Client: How does an antibody engage a site where a cluster of acidic side chains lies among exposed backbone, hydrophobic patches and positive charges? The target is HDC06929, from Drosophilinae.

Target sequence: MFPDLPQKPPRTLRYVEKAFDLVKSKKHVRDVVILNESGHPVMSTMDREDAVQFSGPFQAIRGRLERGMSKIDPTDELLMLRIRTRTNEVLLVPDSKITLLVVQNAHDYFEK

Starting antibody Fv: VH: EVTLKESGPALVKPTQTLTLTCTFSGFPLSIKEVNVGWIRQPPGKALEWLANIYLIGLSDYNPSLKNRLTISKDTSKNQVVLTMTNMDPVDTATYYCARIRMSGLSVWGQGTMVTVSS VL: DIQMTQSPSSLSASVGDRVTITCLASEDINKYLAWYQQKPGKAPKLLIYAASTLQSGVPSRFSGSGSGTDYTLTISSLQPEDFATYYCQQKSNRLYTFGGGTKVEIK

Computed backbone of the complex, before any changes:
Amino acid sequence: MFPDLPQKPPRTLRYVEKAFDLVKSKKHVRDVVILNESGHPVMSTMDREDAVQFSGPFQAIRGRLERGMSKIDPTDELLMLRIRTRTNEVLLVPDSKITLLVVQNAHDYFEK
Amino acid sequence: EVTLKESGPALVKPTQTLTLTCTFSGFPLSIKEVNVGWIRQPPGKALEWLANIYLIGLSDYNPSLKNRLTISKDTSKNQVVLTMTNMDPVDTATYYCARIRMSGLSVWGQGTMVTVSS
Amino acid sequence: DIQMTQSPSSLSASVGDRVTITCLASEDINKYLAWYQQKPGKAPKLLIYAASTLQSGVPSRFSGSGSGTDYTLTISSLQPEDFATYYCQQKSNRLYTFGGGTKVEIK
């Protein structure tokens, strides 16, 4: 029997702390953005206007992907999206209450 | 329109602590929503990055100076504060604050000259 | 630390000349490079970001190019208001570094 989620400590606090550790420990990480359920930045290394504009396209891609995956296999769940370009890599990690975006240089070897 | 203005002492004695303030203006934006960096320039010399402060008070420092620098936000005064300890005549420079965007340092203050002499 | 080597340190040119300034990074900075113009007594002004994108309001005679470690600022036809010092700056990581600057002077 699974415990009630409302009685547990918020996952967002631990996730925020881990995002800070990621930024501090890796010099090839350019930016980190944490979004709330509404898609608004709540913590970011980007200026707020930049964070809003940057995150929009990736949240849109996530939404399309989640719908498509649900049609293919409704028992599956998107855990992470990695987008690699010539110059950078964007990691999108959804968590029930927040979304983590990491922007890093293309040569970083953060494993899947 | 976003503007930044540096303020602080024009003269500091060696070993003293320098405190500089960057006042942000850009209604409806406030300092809580912008990233600010500090850069200095000794007379006739190149620009040198000092520190950045991000949303919610995250910060990065120039590694060669990080033991001497502290950057913080005073959101009630709409300001960023830079403190630099143990000043030396080689720290004589014009000190700038600037808004950090993904594009770069998009808006700069006018700068404030700080002279360190005995 | 990523070091930025800017050359030349100064140059003399006439109005109408084509001017080229070079910036070398100590490692691949993936086009995360900005160029600034600074006139005497004034704060620097952002000209170009992402190696080649002009900041709003910057005249089209300014252009940037390059990739990897090698970057170039070009002024296609120098104007009287372009006599200034130019700086490159890497932002490949959060620990910014500037080039040593290039002073462009009247010949």

Consultant: Burying polar groups costs them their water, so they need new partners. Every structure and outcome here reflects a computed view of the interface, with nothing measured at the bench. Binder residues are marked VH or VL, and numbering is sequential along each chain.

Client: What does VH Leu29His do in CDR-H1?

Consultant: It is predicted to be tolerated, and the starting design remains the parent, the best so far on which each step builds. Leucine rests against target Glu49, while histidine finds no lasting partner, so that contact seems dispensable.

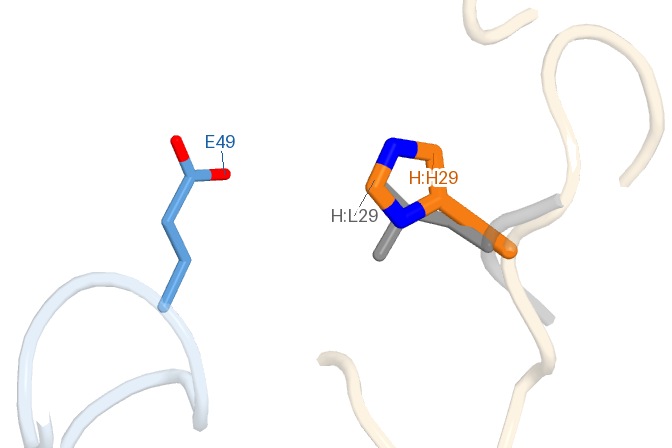
VH Leu29His near target Glu49, with the old side chain gray, the new one orange and target residues blue. In every panel, a dashed line is a polar contact in that particular model; some don't hold up in repeat predictions, and the text doesn't count them.

Client: And VH Asn35Tyr, in the same loop?

Consultant: That is predicted to be severely damaging. Asparagine hydrogen-bonds to the backbone of target Thr45 and lies against Asp47. The tyrosine variant cannot be placed reliably, so crowding by the ring is only an inference.

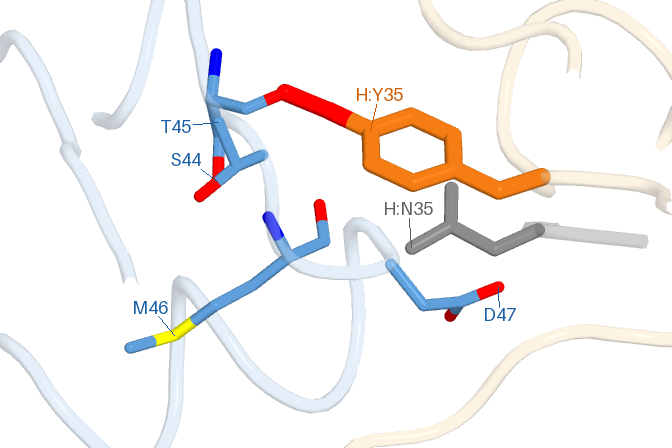
VH Asn35Tyr with target Ser44, Thr45, Met46 and Asp47.

Client: What about VH Asn35Gln?

Consultant: It also comes out far behind in the prediction, with no dependable binding geometry. Glutamine keeps the amide but adds a methylene, which may be too much length so close to the target backbone.

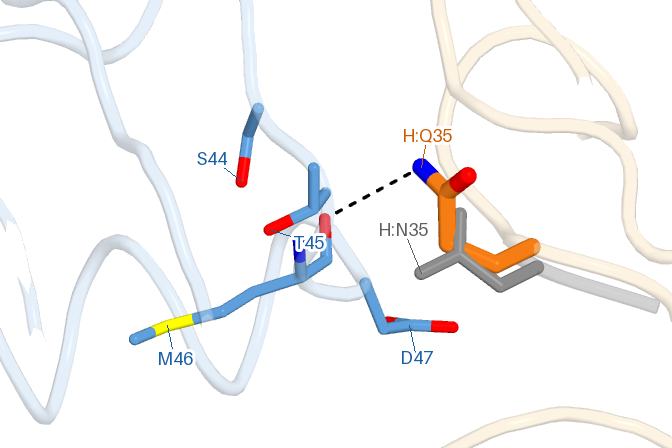
VH Asn35Gln with target Ser44 through Asp47.

Client: How does VH Val34Arg/VL Glu27Leu fare?

Consultant: It is much less likely to bind, by the model. VH Val34 sits against target Asp47, whereas VL Glu27 in CDR-L1 has no regular partner. Arginine might not fit despite its complementary charge, but the complex is too uncertain to tell, and neither change is isolated.

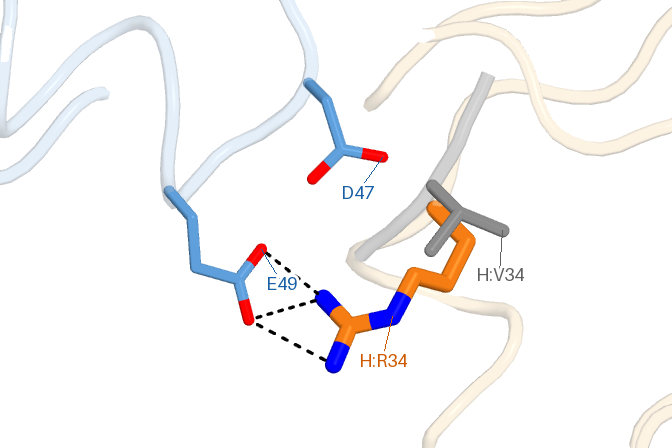
VH Val34Arg with target Asp47 and Glu49.

Client: And VH Asn35Gly/Tyr54Gln?

Consultant: The pair is predicted to be tolerated, leaving the parent in place. Glycine gives up the hydrogen bond to target Thr45, and glutamine in CDR-H2 only grazes that threonine, where tyrosine packed. Avoiding bulk at VH 35 may therefore matter more than keeping the bond.

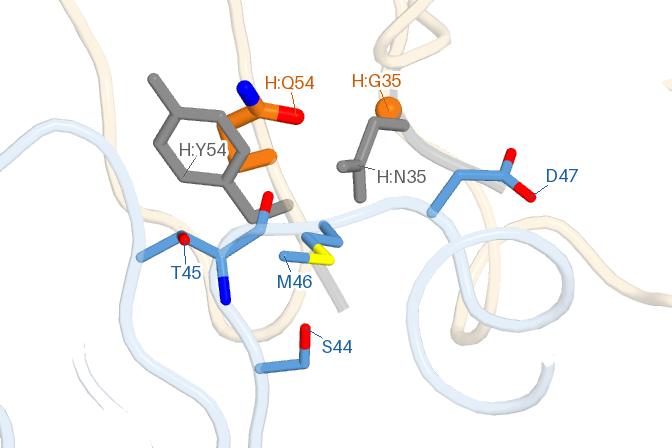
VH Asn35Gly/Tyr54Gln with target Ser44 through Asp47.

Client: What happens with VH Leu58Ser in CDR-H2?

Consultant: The modelled interface improves, and this becomes the parent. Serine keeps leucine's contact with target Phe20 and adds a hydrogen bond to Asp21. A small hydroxyl plausibly suits this border between aromatic and charged surface. VL Arg94 also gains a bond to the backbone of target Arg30.

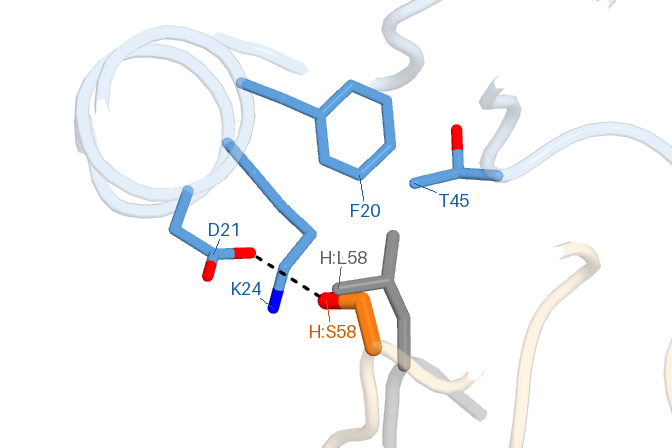
VH Leu58Ser with target Phe20, Asp21, Lys24 and Thr45.

Client: What of VH Arg99His/Arg101Tyr in CDR-H3?

Consultant: This step is predicted to bind far more weakly. The arginines form salt bridges across target Asp47, Glu49 and Asp50, and no reliable arrangement emerges without them. Two largely neutral rings probably cannot balance that acidic cluster.

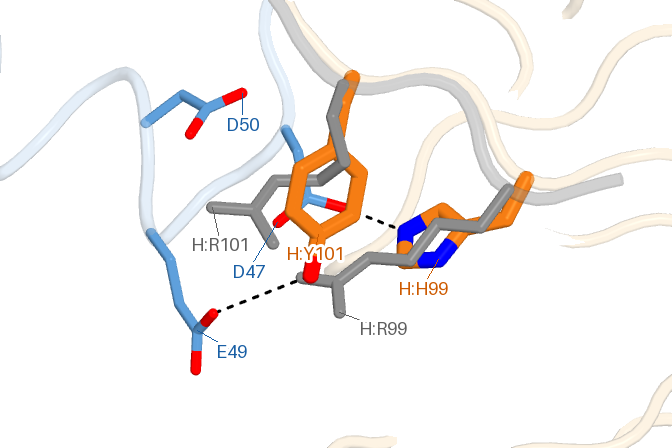
VH Arg99His/Arg101Tyr with target Asp47, Glu49 and Asp50.

Client: And VH Ile100Val/VL Tyr32Gln?

Consultant: It comes out ahead in the prediction, and both changes carry forward. Either residue at VH 100 merely brushes target Asp47. In CDR-L1, glutamine retains tyrosine's packing and hydrogen bond with target Arg30 but drops the bond to Asn88. VL Asn30 gains contact with target Asn105, while VH Arg101 loses its bridge to Asp47. These contacts do not clearly explain the gain, and neither change can take sole credit.

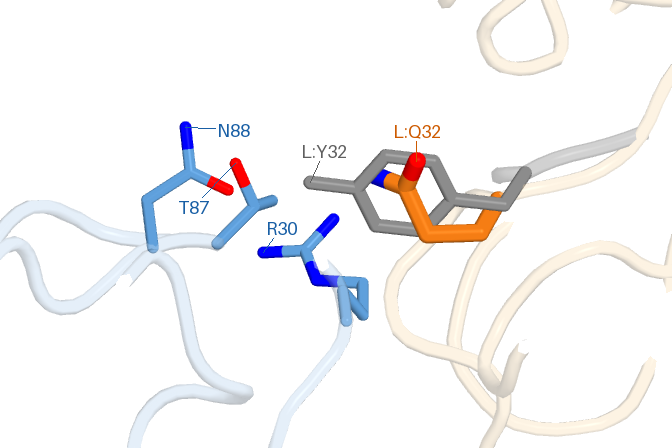
VL Tyr32Gln with target Arg30, Thr87 and Asn88.

Client: How about VH Leu55Gln/Met102Arg?

Consultant: The modelled interface deteriorates sharply. Glutamine in CDR-H2 keeps contact with target Arg48 but loses Ser44. Arginine in CDR-H3 lies against target Met46, Asp50 and Phe54, just as methionine does. Burying a charge on that partly hydrophobic patch could be costly, though the pair leaves the blame unresolved.

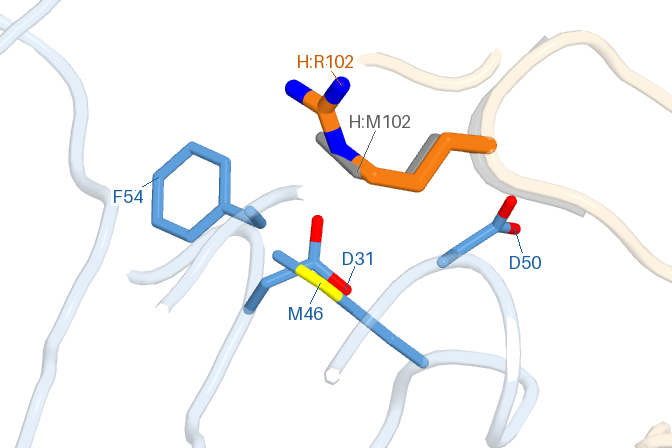
VH Met102Arg with target Asp31, Met46, Asp50 and Phe54.

Client: What does VH Asp60Gly do in CDR-H2?

Consultant: It is predicted to be damaging. The salt bridge to target Lys24 disappears, and a new hydrogen bond from VH Ser58 to that lysine apparently cannot replace the charge pairing.

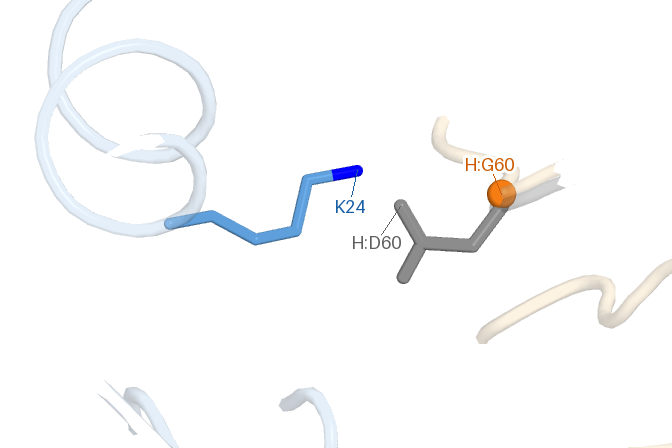
VH Asp60Gly with target Lys24.

Client: And VH Ser59Thr/VL Gln32Tyr?

Consultant: By the model, this is less likely to bind than the parent. VH 59 bonds to target Lys24 through its backbone either way. The returning tyrosine regains its bond to target Asn88, while VL Asn30 loses contact with Asn105. This is consistent with a preference for glutamine at VL 32, but both comparisons include a second change.

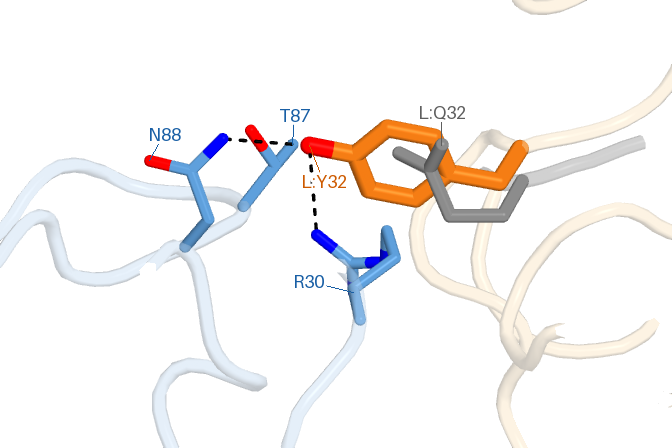
VL Gln32Tyr with target Arg30, Thr87 and Asn88.

Client: What about VL Lys31Asn in CDR-L1?

Consultant: The prediction is essentially level, so the parent stays. Both side chains only skim target Thr87, suggesting that charge matters little at this edge.

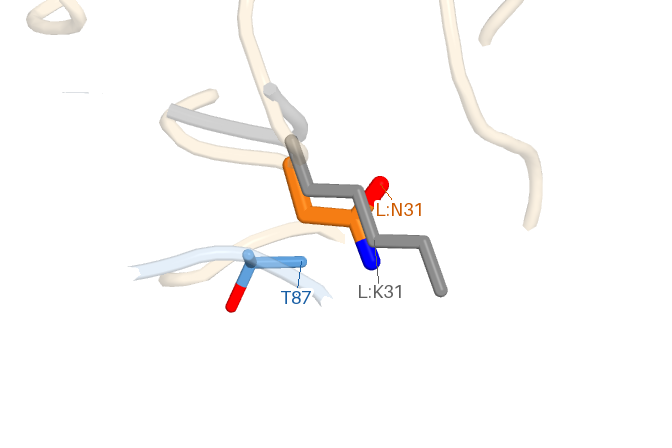
VL Lys31Asn with target Thr87.

Client: How does VH Asp60Tyr fare?

Consultant: It is predicted to bind more weakly. Tyrosine loses the bridge to target Lys24 and finds no stable substitute. The binder also shifts, and VH Asn35 loses its bonds to the backbone of target Thr45 and Met46. With both a tiny and a large replacement behind, the carboxylate looks like the useful feature.

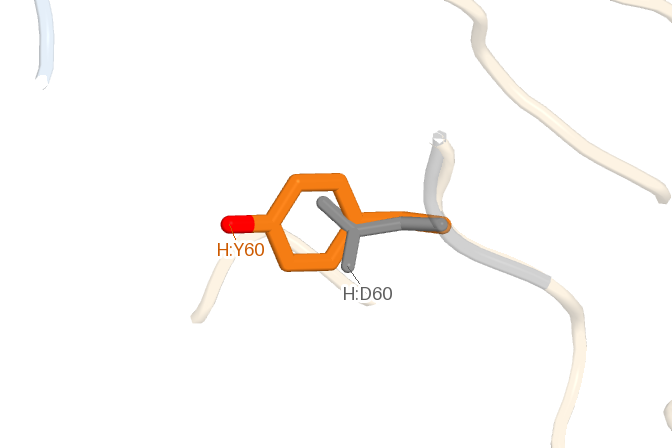
VH Asp60Tyr, with the old binder laid onto the new pose.

Client: And VH Ile56Gly in CDR-H2?

Consultant: That is predicted to be advantageous, and it becomes the parent. Isoleucine packs against target Met43, which glycine hardly reaches. However, neighbouring VH Leu55 now lies against target Pro41, Val42 and Met43, giving up its packing on Ser44. Removing a branched side chain may give the loop the room or flexibility to seat that leucine.

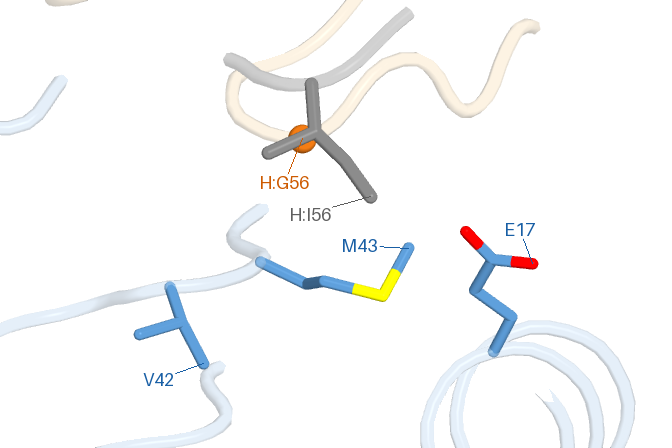
VH Ile56Gly with target Glu17, Val42 and Met43.

Client: What happens with VH Tyr54Asn/Arg101Gln?

Consultant: The pair comes out behind in the prediction. Asparagine preserves contact with target Thr45, but glutamine loses the salt bridge to Asp50 and scarcely meets it or Asp47. Lost charge is a plausible cause, although this step does not isolate it.

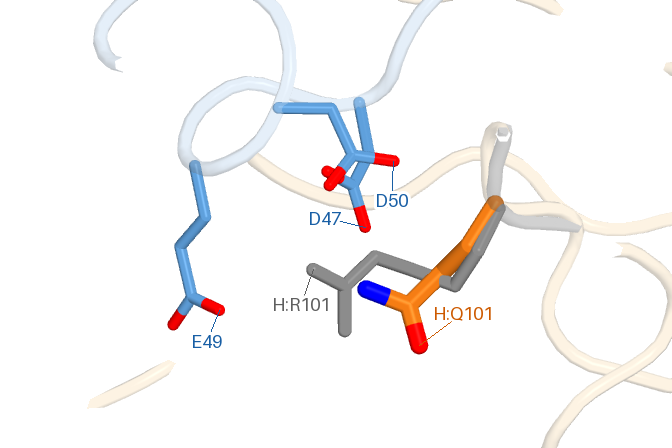
VH Arg101Gln with target Asp47, Glu49 and Asp50.

Client: And VL Lys91Arg in CDR-L3?

Consultant: It is predicted to be neutral and is not carried forward. Both residues are positive and make only glancing contact with target Arg30, so little changes chemically.

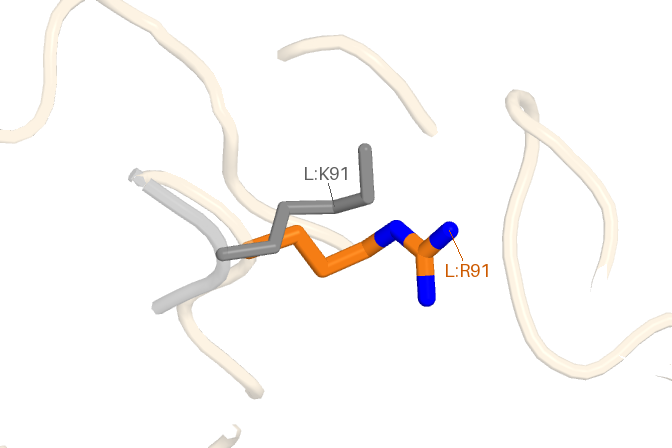
VL Lys91Arg, with no target residue close enough to be drawn.

Client: What does VH Arg101Tyr do alone?

Consultant: The modelled interface deteriorates. Tyrosine still rests on target Asp47 but loses the packing and salt bridge with Asp50, and VH Glu33 loses its backbone bond to target Arg48. As with glutamine, a neutral residue seems a poor match for this acidic surface.

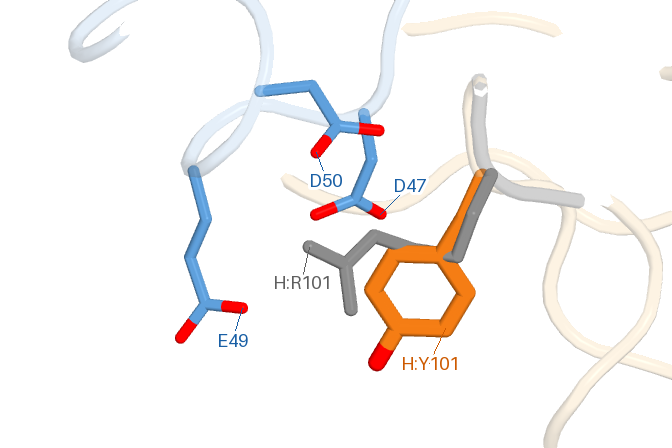
VH Arg101Tyr with target Asp47, Glu49 and Asp50.

Client: Which design ranks highest overall?

Consultant: The one carrying VH Leu58Ser/Ile100Val/Ile56Gly and VL Tyr32Gln. It comes out far ahead of the start in the prediction, with a confidently modelled interface.

Its sequence: VH: EVTLKESGPALVKPTQTLTLTCTFSGFPLSIKEVNVGWIRQPPGKALEWLANIYLGGSSDYNPSLKNRLTISKDTSKNQVVLTMTNMDPVDTATYYCARVRMSGLSVWGQGTMVTVSS VL: DIQMTQSPSSLSASVGDRVTITCLASEDINKQLAWYQQKPGKAPKLLIYAASTLQSGVPSRFSGSGSGTDYTLTISSLQPEDFATYYCQQKSNRLYTFGGGTKVEIK

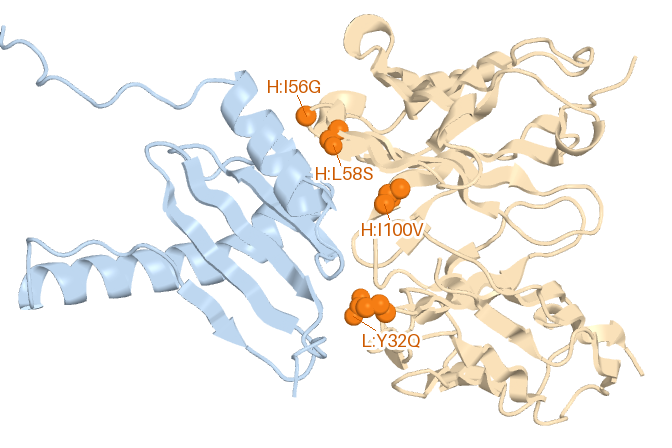
The whole final complex, with the target pale blue, the binder pale orange and side chains that differ from the start as orange spheres.

Client: So what does this target want from a binder?

Consultant: The predictions favor matched charges: arginines at VH 99 and 101 facing target Asp47, Glu49 and Asp50, and aspartate at VH 60 facing target Lys24. In CDR-H2 they favor serine at VH 58, bonding to target Asp21 and Lys24, and glycine at VH 56 beside a leucine at VH 55 that covers target Pro41 through Met43. With less certainty, because the changes come in pairs, they favor methionine at VH 102 against target Met46 and Phe54, compact valine at VH 34, and glutamine at VL 32 against target Arg30. They disfavor neutralizing the salt bridges, enlarging VH 35 beyond asparagine beside the target backbone and, probably, putting charge on the hydrophobic patch.